The target is a muconolactone isomerase domain-containing protein from Sphingobacteriales bacterium UPWRP_1, possibly a single domain of it. Its site is largely helical, with some loop residues, and mixes charged side chains with aromatic ones.

Target sequence: MSLYMIDIQLPDDFTPDFIELIPYQRAHIDQLMNNGKVVSYSLAANRSKLWVIIDADNRREVYDILSGFPIFDYIKPIVSELAFHNHAEHGLLQFSLN

The binder is an antibody Fv, numbered sequentially along each chain, and starts as: VH: QVQLVQSGAEVKKPGESLKISCKGSGYTFTDNRVGWVRQKPGKGLEWVGIIFPEQDYTRYSPSFQGLVTFSADKSSSTAYLQWSSLQASDTAIYYCARKGHGEIPFAFDVWGQGTTVTVSS VL: QSVLTQPPSASGTPGQRVTISCSGGSSIIDIRGINWYQQLPATAPKLLIYNGNNRASGVSDRFSGSKSGTSASLAISGLQSVDEADYFCAARDRYSVISLFGGGTKLTVL

Folding the sequences together gives this model.
Amino acid sequence: MSLYMIDIQLPDDFTPDFIELIPYQRAHIDQLMNNGKVVSYSLAANRSKLWVIIDADNRREVYDILSGFPIFDYIKPIVSELAFHNHAEHGLLQFSLN
Amino acid sequence: QVQLVQSGAEVKKPGESLKISCKGSGYTFTDNRVGWVRQKPGKGLEWVGIIFPEQDYTRYSPSFQGLVTFSADKSSSTAYLQWSSLQASDTAIYYCARKGHGEIPFAFDVWGQGTTVTVSS
Amino acid sequence: QSVLTQPPSASGTPGQRVTISCSGGSSIIDIRGINWYQQLPATAPKLLIYNGNNRASGVSDRFSGSKSGTSASLAISGLQSVDEADYFCAARDRYSVISLFGGGTKLTVL
């Protein structure tokens, strides 16, 4: 089990055909988050990039997961295996000393 | 000019191995995925599978899983389709085709001329 | 798994408009559209229409595509004898790279 950072350059122009896929893409990736395969995803403010963290056993599983994305034919993901991933936990930060 | 040029016709016996080639030119080979399509005599088109040459990732149609192997040589811009043991039912024309990207991401925009494979005793 | 269904044949006379239908399961057609390929006798397929209604570069404006729900159509206006060919619809599965082809329609120009 490893974490992978996925760097996705989105199309320069959101054609009507691409726009039609967005609701399906959001539903699909949220489902993958609910089942633990997608740890997180982030969209750039200018909508040029999507970053996804995937929990997978190997790179083949990462590509199997990515190939299921409704938008997959519009993207050429760059996949990097992570040595670690740290983030701030808001719930942990709420454990203040009273 | 973007082209896919396939290796020549093959006549084989059942049980023999075979490797056929598909050479791309006129574009950056690793920018595009390459699909393989079978057409049996007098029949329609069947998707065999796809290879991502840059990522060395392959996906096969369920009907072909375990029966064929794809590979690619990035330095020669060539994709390969191979069988370890041909059957008479493998007799067909095999096309390679490039997946478009950008504006035509779902379609095979450039096709090879096809390689005729005949398997008979 | 999913199947793309086309009529096995179609016909028309020169100058007429002909349509060829393609239908499939909702997981294939409703969001990804349909590609259309022309195969002239003894030649490789050629892309005509991609993603339902977009003409490939260099394709005559006599060819057009449309989609509605789980159905798609290829239309050929001003039918010519050179249009006599096999026509295949194709789509990609919604959640995989698996592609499907319809059974093909043999168009005869009378």

Binder residues are marked heavy or light; all others belong to the target. None of these binders has been made or assayed, so structures and binding effects alike are predictions. Each design is compared with the working design, the best up to that point.

The first design combines heavy R33Q, heavy Q55P and light I31V, and its predicted hold on the target is weaker. Originally, heavy R33 lies against F72, forms a salt bridge with D73 and hydrogen-bonds to the I75 backbone, while heavy Q55 meets Y63 and light I31 meets L21 and Y24. The variant cannot be placed reliably, so the cost cannot be traced to any one substitution.

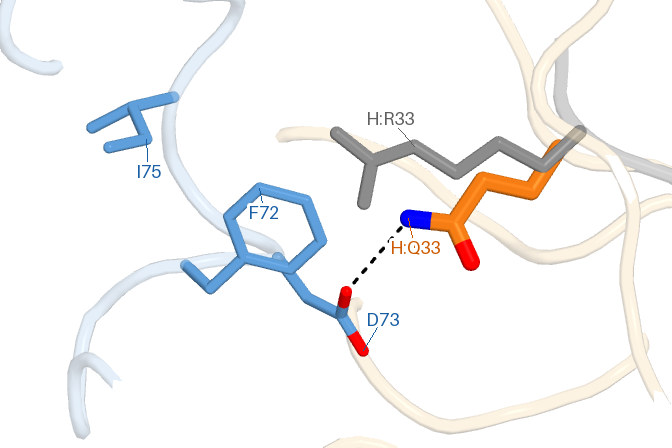
Heavy R33Q is shown with the old side chain in gray, the new one in orange, and target F72, D73 and I75 in blue. Dashes in these pictures mark polar contacts in a single prediction; some don't hold up in repeat predictions, and the text doesn't count them.

With heavy Y57R, light R92T and light R94K, one would expect much weaker binding. Heavy Y57 rests on R60, Y63 and D64 and hydrogen-bonds to D64; light R92 pairs with D73 and bonds to the S67 backbone; light R94 only grazes Y24 and G68. No dependable pose emerges, but placing a positive charge near R60 and removing one from beside D73 are both plausible penalties.

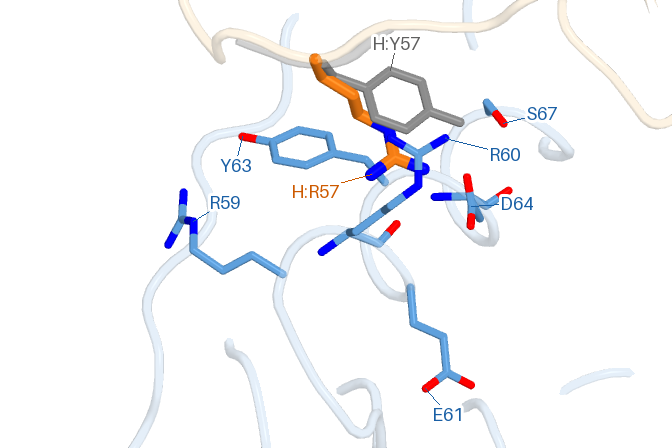
Heavy Y57R is overlaid on the earlier pose, near target R59, R60, Y63 and D64.

Heavy D31W, Q55M and T58Y, set against the working design, give weaker predicted binding. Heavy D31 and T58 make backbone hydrogen bonds to K76 and R60, respectively, and heavy Q55 contacts Y63. Bulky rings might disturb these close approaches, although the variant's pose is too uncertain to tell.

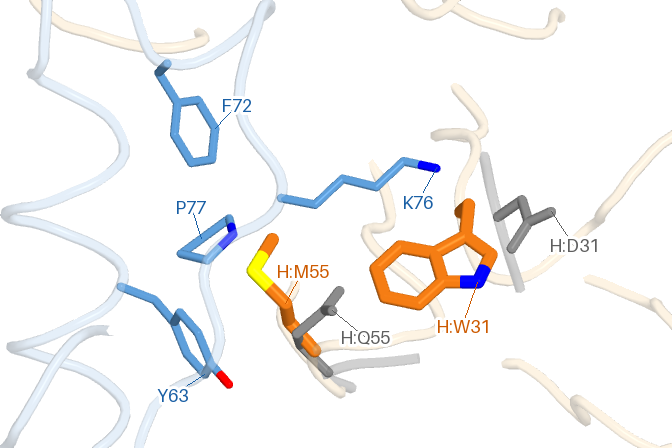
Heavy Q55M and D31W appear with target Y63, F72, K76 and P77.

In the design with heavy T58V, P105R and F106Y, the modelled hold is far weaker. Beforehand, heavy T58 bonds to R60, heavy P105 sits against D73 and Y74, and heavy F106 against D73. No reliable complex results. Replacing a compact, rigid proline with a long arginine may reshape CDR-H3, but that substitution is not isolated here.

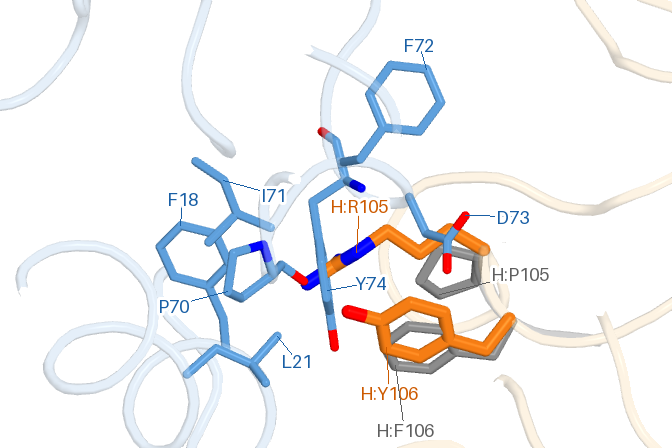
Heavy P105R and F106Y are overlaid on the earlier pose, beside target P70, D73 and Y74.

One would expect heavy Q55E alone to tighten binding. Glutamate packs against Y63 as glutamine does, and heavy T30 gains a backbone hydrogen bond to K76. A negative charge of nearly the same shape may suit the helix bearing R59 and R60, though it forms no salt bridge at this stage. The substitution is carried forward.

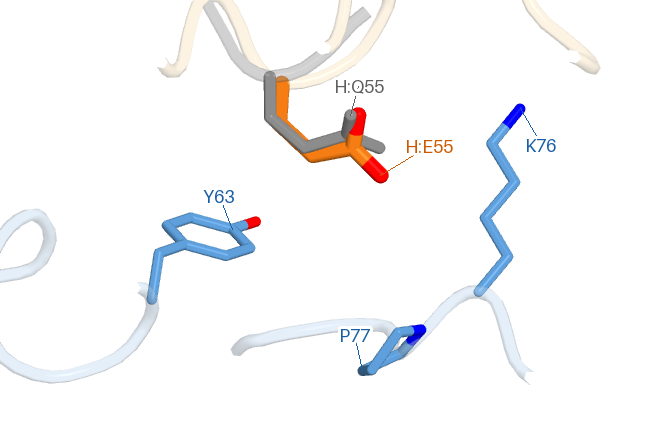
Heavy Q55E is shown with target Y63, K76 and P77.

Against this new working design, heavy G102L and F106Y with light Y95H are computed to bind more weakly. Heavy L102 reaches P11 and Y74, where glycine only brushes Y74, and heavy Y106 stays on D73 while adding a hydrogen bond to the P70 backbone. However, light R32 loses its own bond to that backbone, heavy Y57 loses its packing against D64, and light H95 gives up H28 and P70 for a faint touch on G68. The losses apparently outweigh the gains.

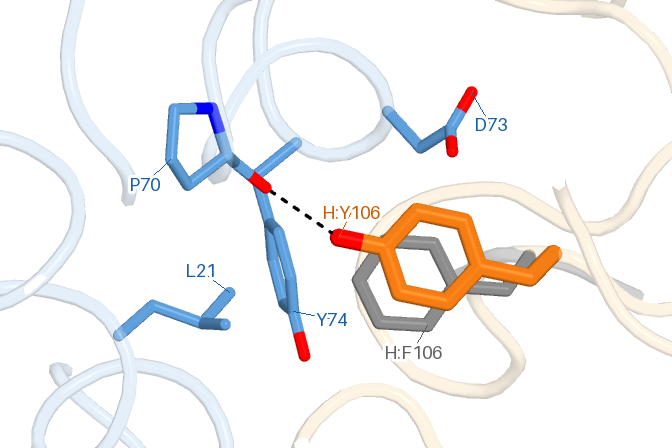
Heavy F106Y appears among target L21, P70, D73 and Y74.

In the heavy G102P design, the predicted hold is essentially unchanged. Proline makes no lasting contact, and a salt bridge between heavy K99 and D73 in the working design disappears. Glycine's marginal contact with Y74 seems to leave little to lose. The substitution is not kept.

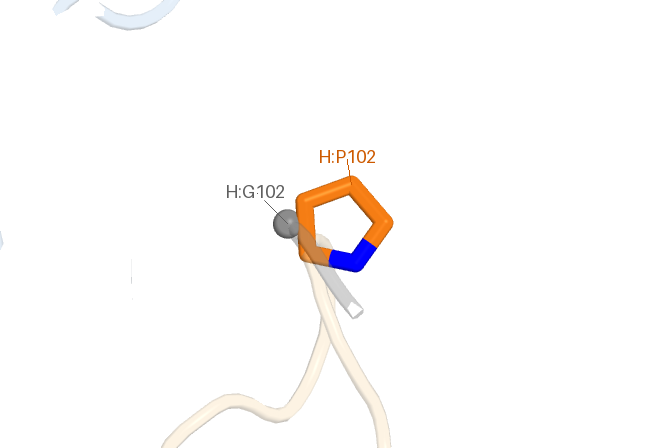
Heavy G102P is shown with no target residue near enough to draw.

One would expect the heavy F106L design to bind about as tightly as the working design. Leucine takes over the packing against D73, while the heavy K99 salt bridge again lapses. An aromatic ring thus appears unnecessary here, but with no gain, phenylalanine stays.

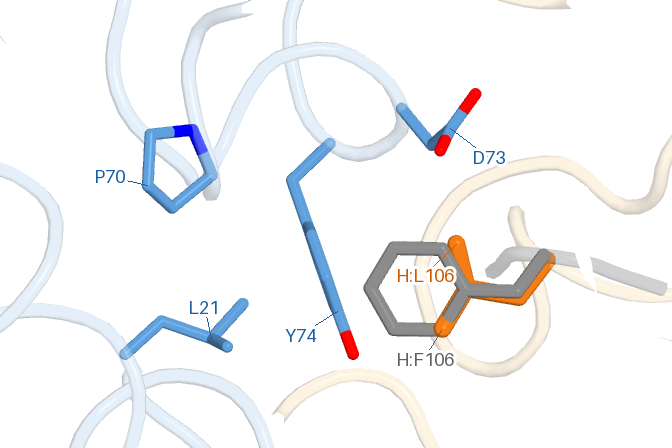
Heavy F106L is drawn beside target L21, P70, D73 and Y74.

Light V97N, compared with the working design, is predicted to be weaker. Valine rests against S67, whereas asparagine only skims S67 and G68. Heavy R59 gains a hydrogen bond to S67, but light Y95 leaves H28 and P70, and light R32 loses the P70 backbone. A polar residue here may unsettle the neighbouring light-chain contacts.

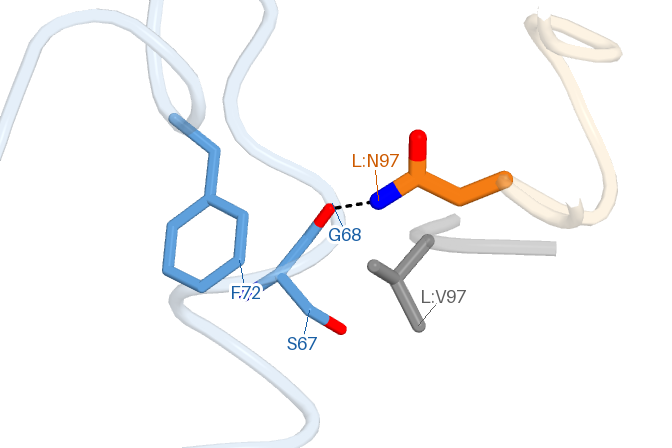
Light V97N is shown near target S67, G68 and F72.

With light V97T, the computed hold is also weaker. Threonine retains valine's branched shape and its contact with S67, and heavy R59 again bonds to S67, yet light Y95 still loses H28 and P70. Together, these designs suggest that a nonpolar side chain at light 97 helps seat the tyrosine, and valine remains.

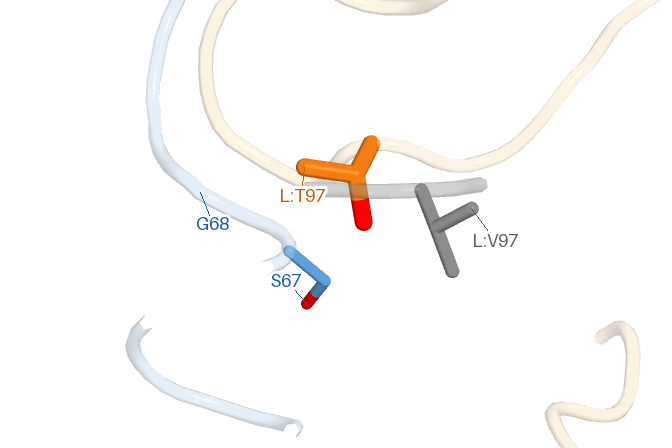
Light V97T appears beside target S67 and G68.

One would expect heavy K99T to leave binding about the same. Threonine loses the salt bridge to D73 without finding another partner, and light Y95 slips from P70. The bridge seems dispensable, perhaps because light R92 already pairs with D73. The working design stands.

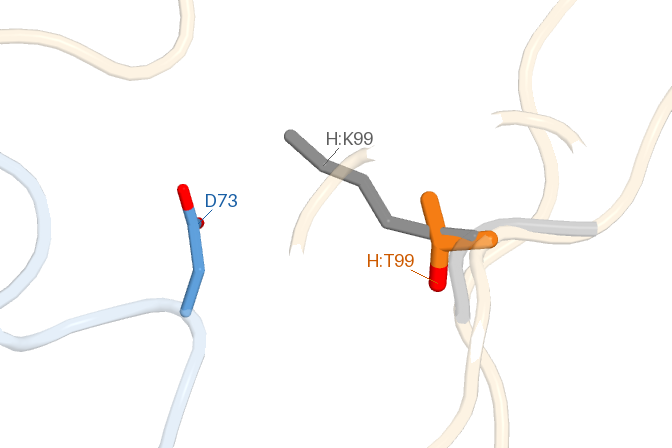
Heavy K99T is shown with target D73.

Light R32V, R92E and R94Y, relative to the working design, are predicted to be far weaker. Light R32 bonds to the P70 backbone, light R92 engages D73 and the S67 backbone, and light R94 scarcely reaches G68. The variant has no trustworthy pose. Reversing the charge facing D73 is a likely cause, consistent with the earlier design lacking light R92, though neither changes that residue alone.

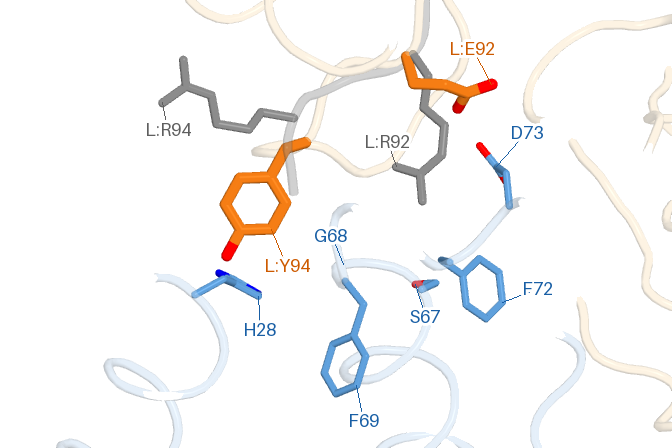
Light R94Y and R92E are overlaid on the earlier pose, with target H28, S67, G68 and D73.

In the heavy E54Q design, the modelled hold is about the same. Neither side chain contacts the target persistently, so charge appears to matter less here than at neighbouring heavy 55. Glutamate is retained.

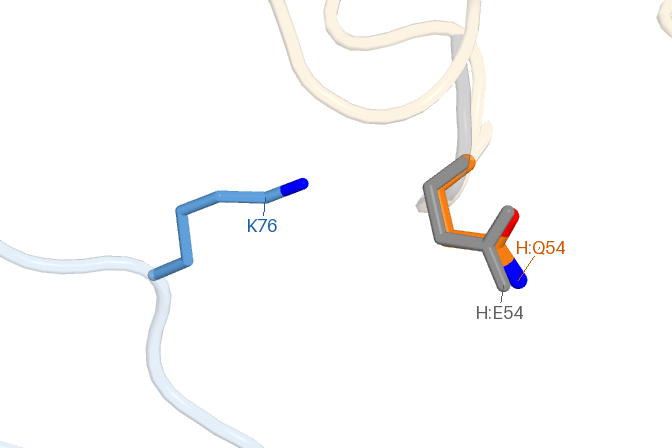
Heavy E54Q is drawn with target K76.

With heavy R33W, heavy G102Y and light R94L, one would expect tighter binding. Heavy W33 keeps the contact with F72 but surrenders arginine's polar links to D73 and I75. Heavy Y102 lies along Y74, I75 and K76, hydrogen-bonding to the backbone of I75 and K76, and light L94 settles against Y24 and P70, where arginine only grazed G68. Elsewhere, heavy F52 shifts from F72 to Y63 and heavy E55 forms a salt bridge with target R59, while the bonds from heavy T30 to K76 and light R92 to S67 lapse. Better burial of nonpolar surface plausibly explains the gain, though the credit cannot be divided. All three substitutions enter the working design.

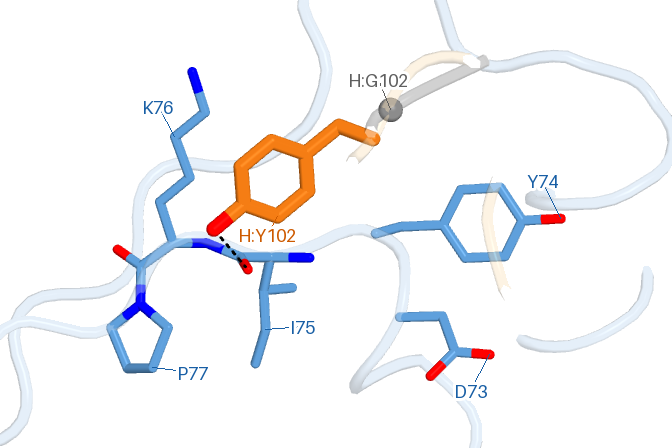
Heavy G102Y is shown alongside target Y74, I75 and K76.

Heavy H101D, Y102P and F106G, against that working design, give stronger predicted binding. Heavy 101 has no stable contact before or after. Heavy P102 keeps Y74 and K76 but loses tyrosine's hydrogen bonds and its contact with I75, and heavy G106 barely reaches D73, giving up packing and a backbone bond there. In exchange, heavy D31 and G100 gain backbone hydrogen bonds to K76. The substituted residues' own contacts do not explain the improvement; proline and glycine may let the loop adopt a better-fitting shape. All three are carried forward.

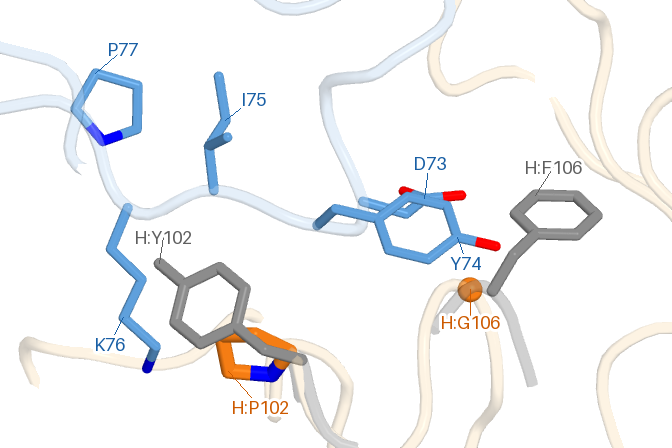
Heavy Y102P and F106G appear with target D73, Y74, I75 and K76.

In the light I31A design, the predicted hold is about unchanged. Alanine contacts Y24 as isoleucine does, suggesting that the extra bulk contributes little. Isoleucine is kept.

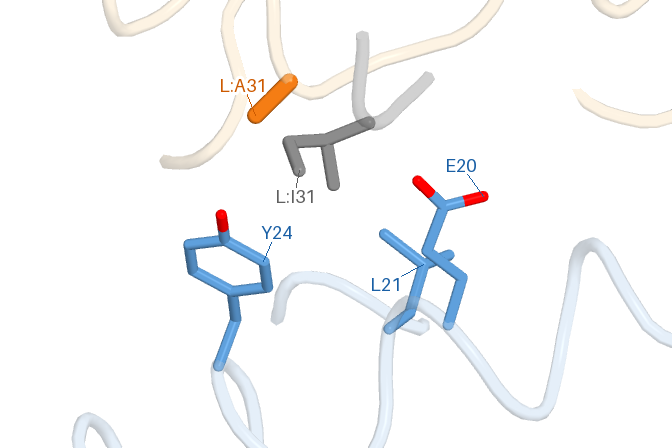
Light I31A is shown near target E20, L21 and Y24.

The best design therefore carries heavy R33W, Q55E, H101D, G102P and F106G with light R94L. Its interface is modelled with confidence, and it is predicted to bind far better than the start.

Final sequence: VH: QVQLVQSGAEVKKPGESLKISCKGSGYTFTDNWVGWVRQKPGKGLEWVGIIFPEEDYTRYSPSFQGLVTFSADKSSSTAYLQWSSLQASDTAIYYCARKGDPEIPGAFDVWGQGTTVTVSS VL: QSVLTQPPSASGTPGQRVTISCSGGSSIIDIRGINWYQQLPATAPKLLIYNGNNRASGVSDRFSGSKSGTSASLAISGLQSVDEADYFCAARDLYSVISLFGGGTKLTVL

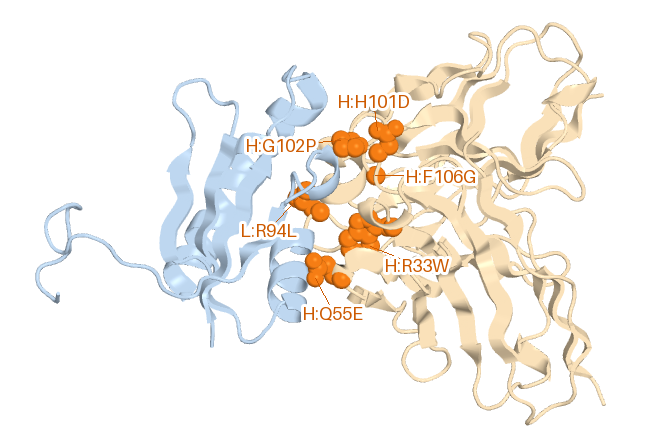
The final complex shows the target in pale blue, the binder in pale orange, and side chains that differ from the start as orange spheres.

The predictions favor a binder that meets D73 with positive charge, from light R32 and R92, and covers the surrounding surface with aromatic or nonpolar side chains: heavy W33 on F72, light L94 on Y24 and P70, light Y95 on H28 and P70, and light V97 on S67 and F72. Around Y63 they favor aromatic heavy F52 and Y57 and an acidic heavy 55 within reach of target R59, the only gain isolated by a single substitution. Along Y74 and K76, they favor compact prolines at heavy 102 and 105, supported by backbone hydrogen bonds from heavy D31 and G100. Heavy 54, 99 and 106 and light 31 each tolerate the single substitution tried. The predictions disfavor polar residues at light 97 and, on the less direct evidence of combined substitutions, replacing light R92, light Y95, heavy Y57 or heavy P105.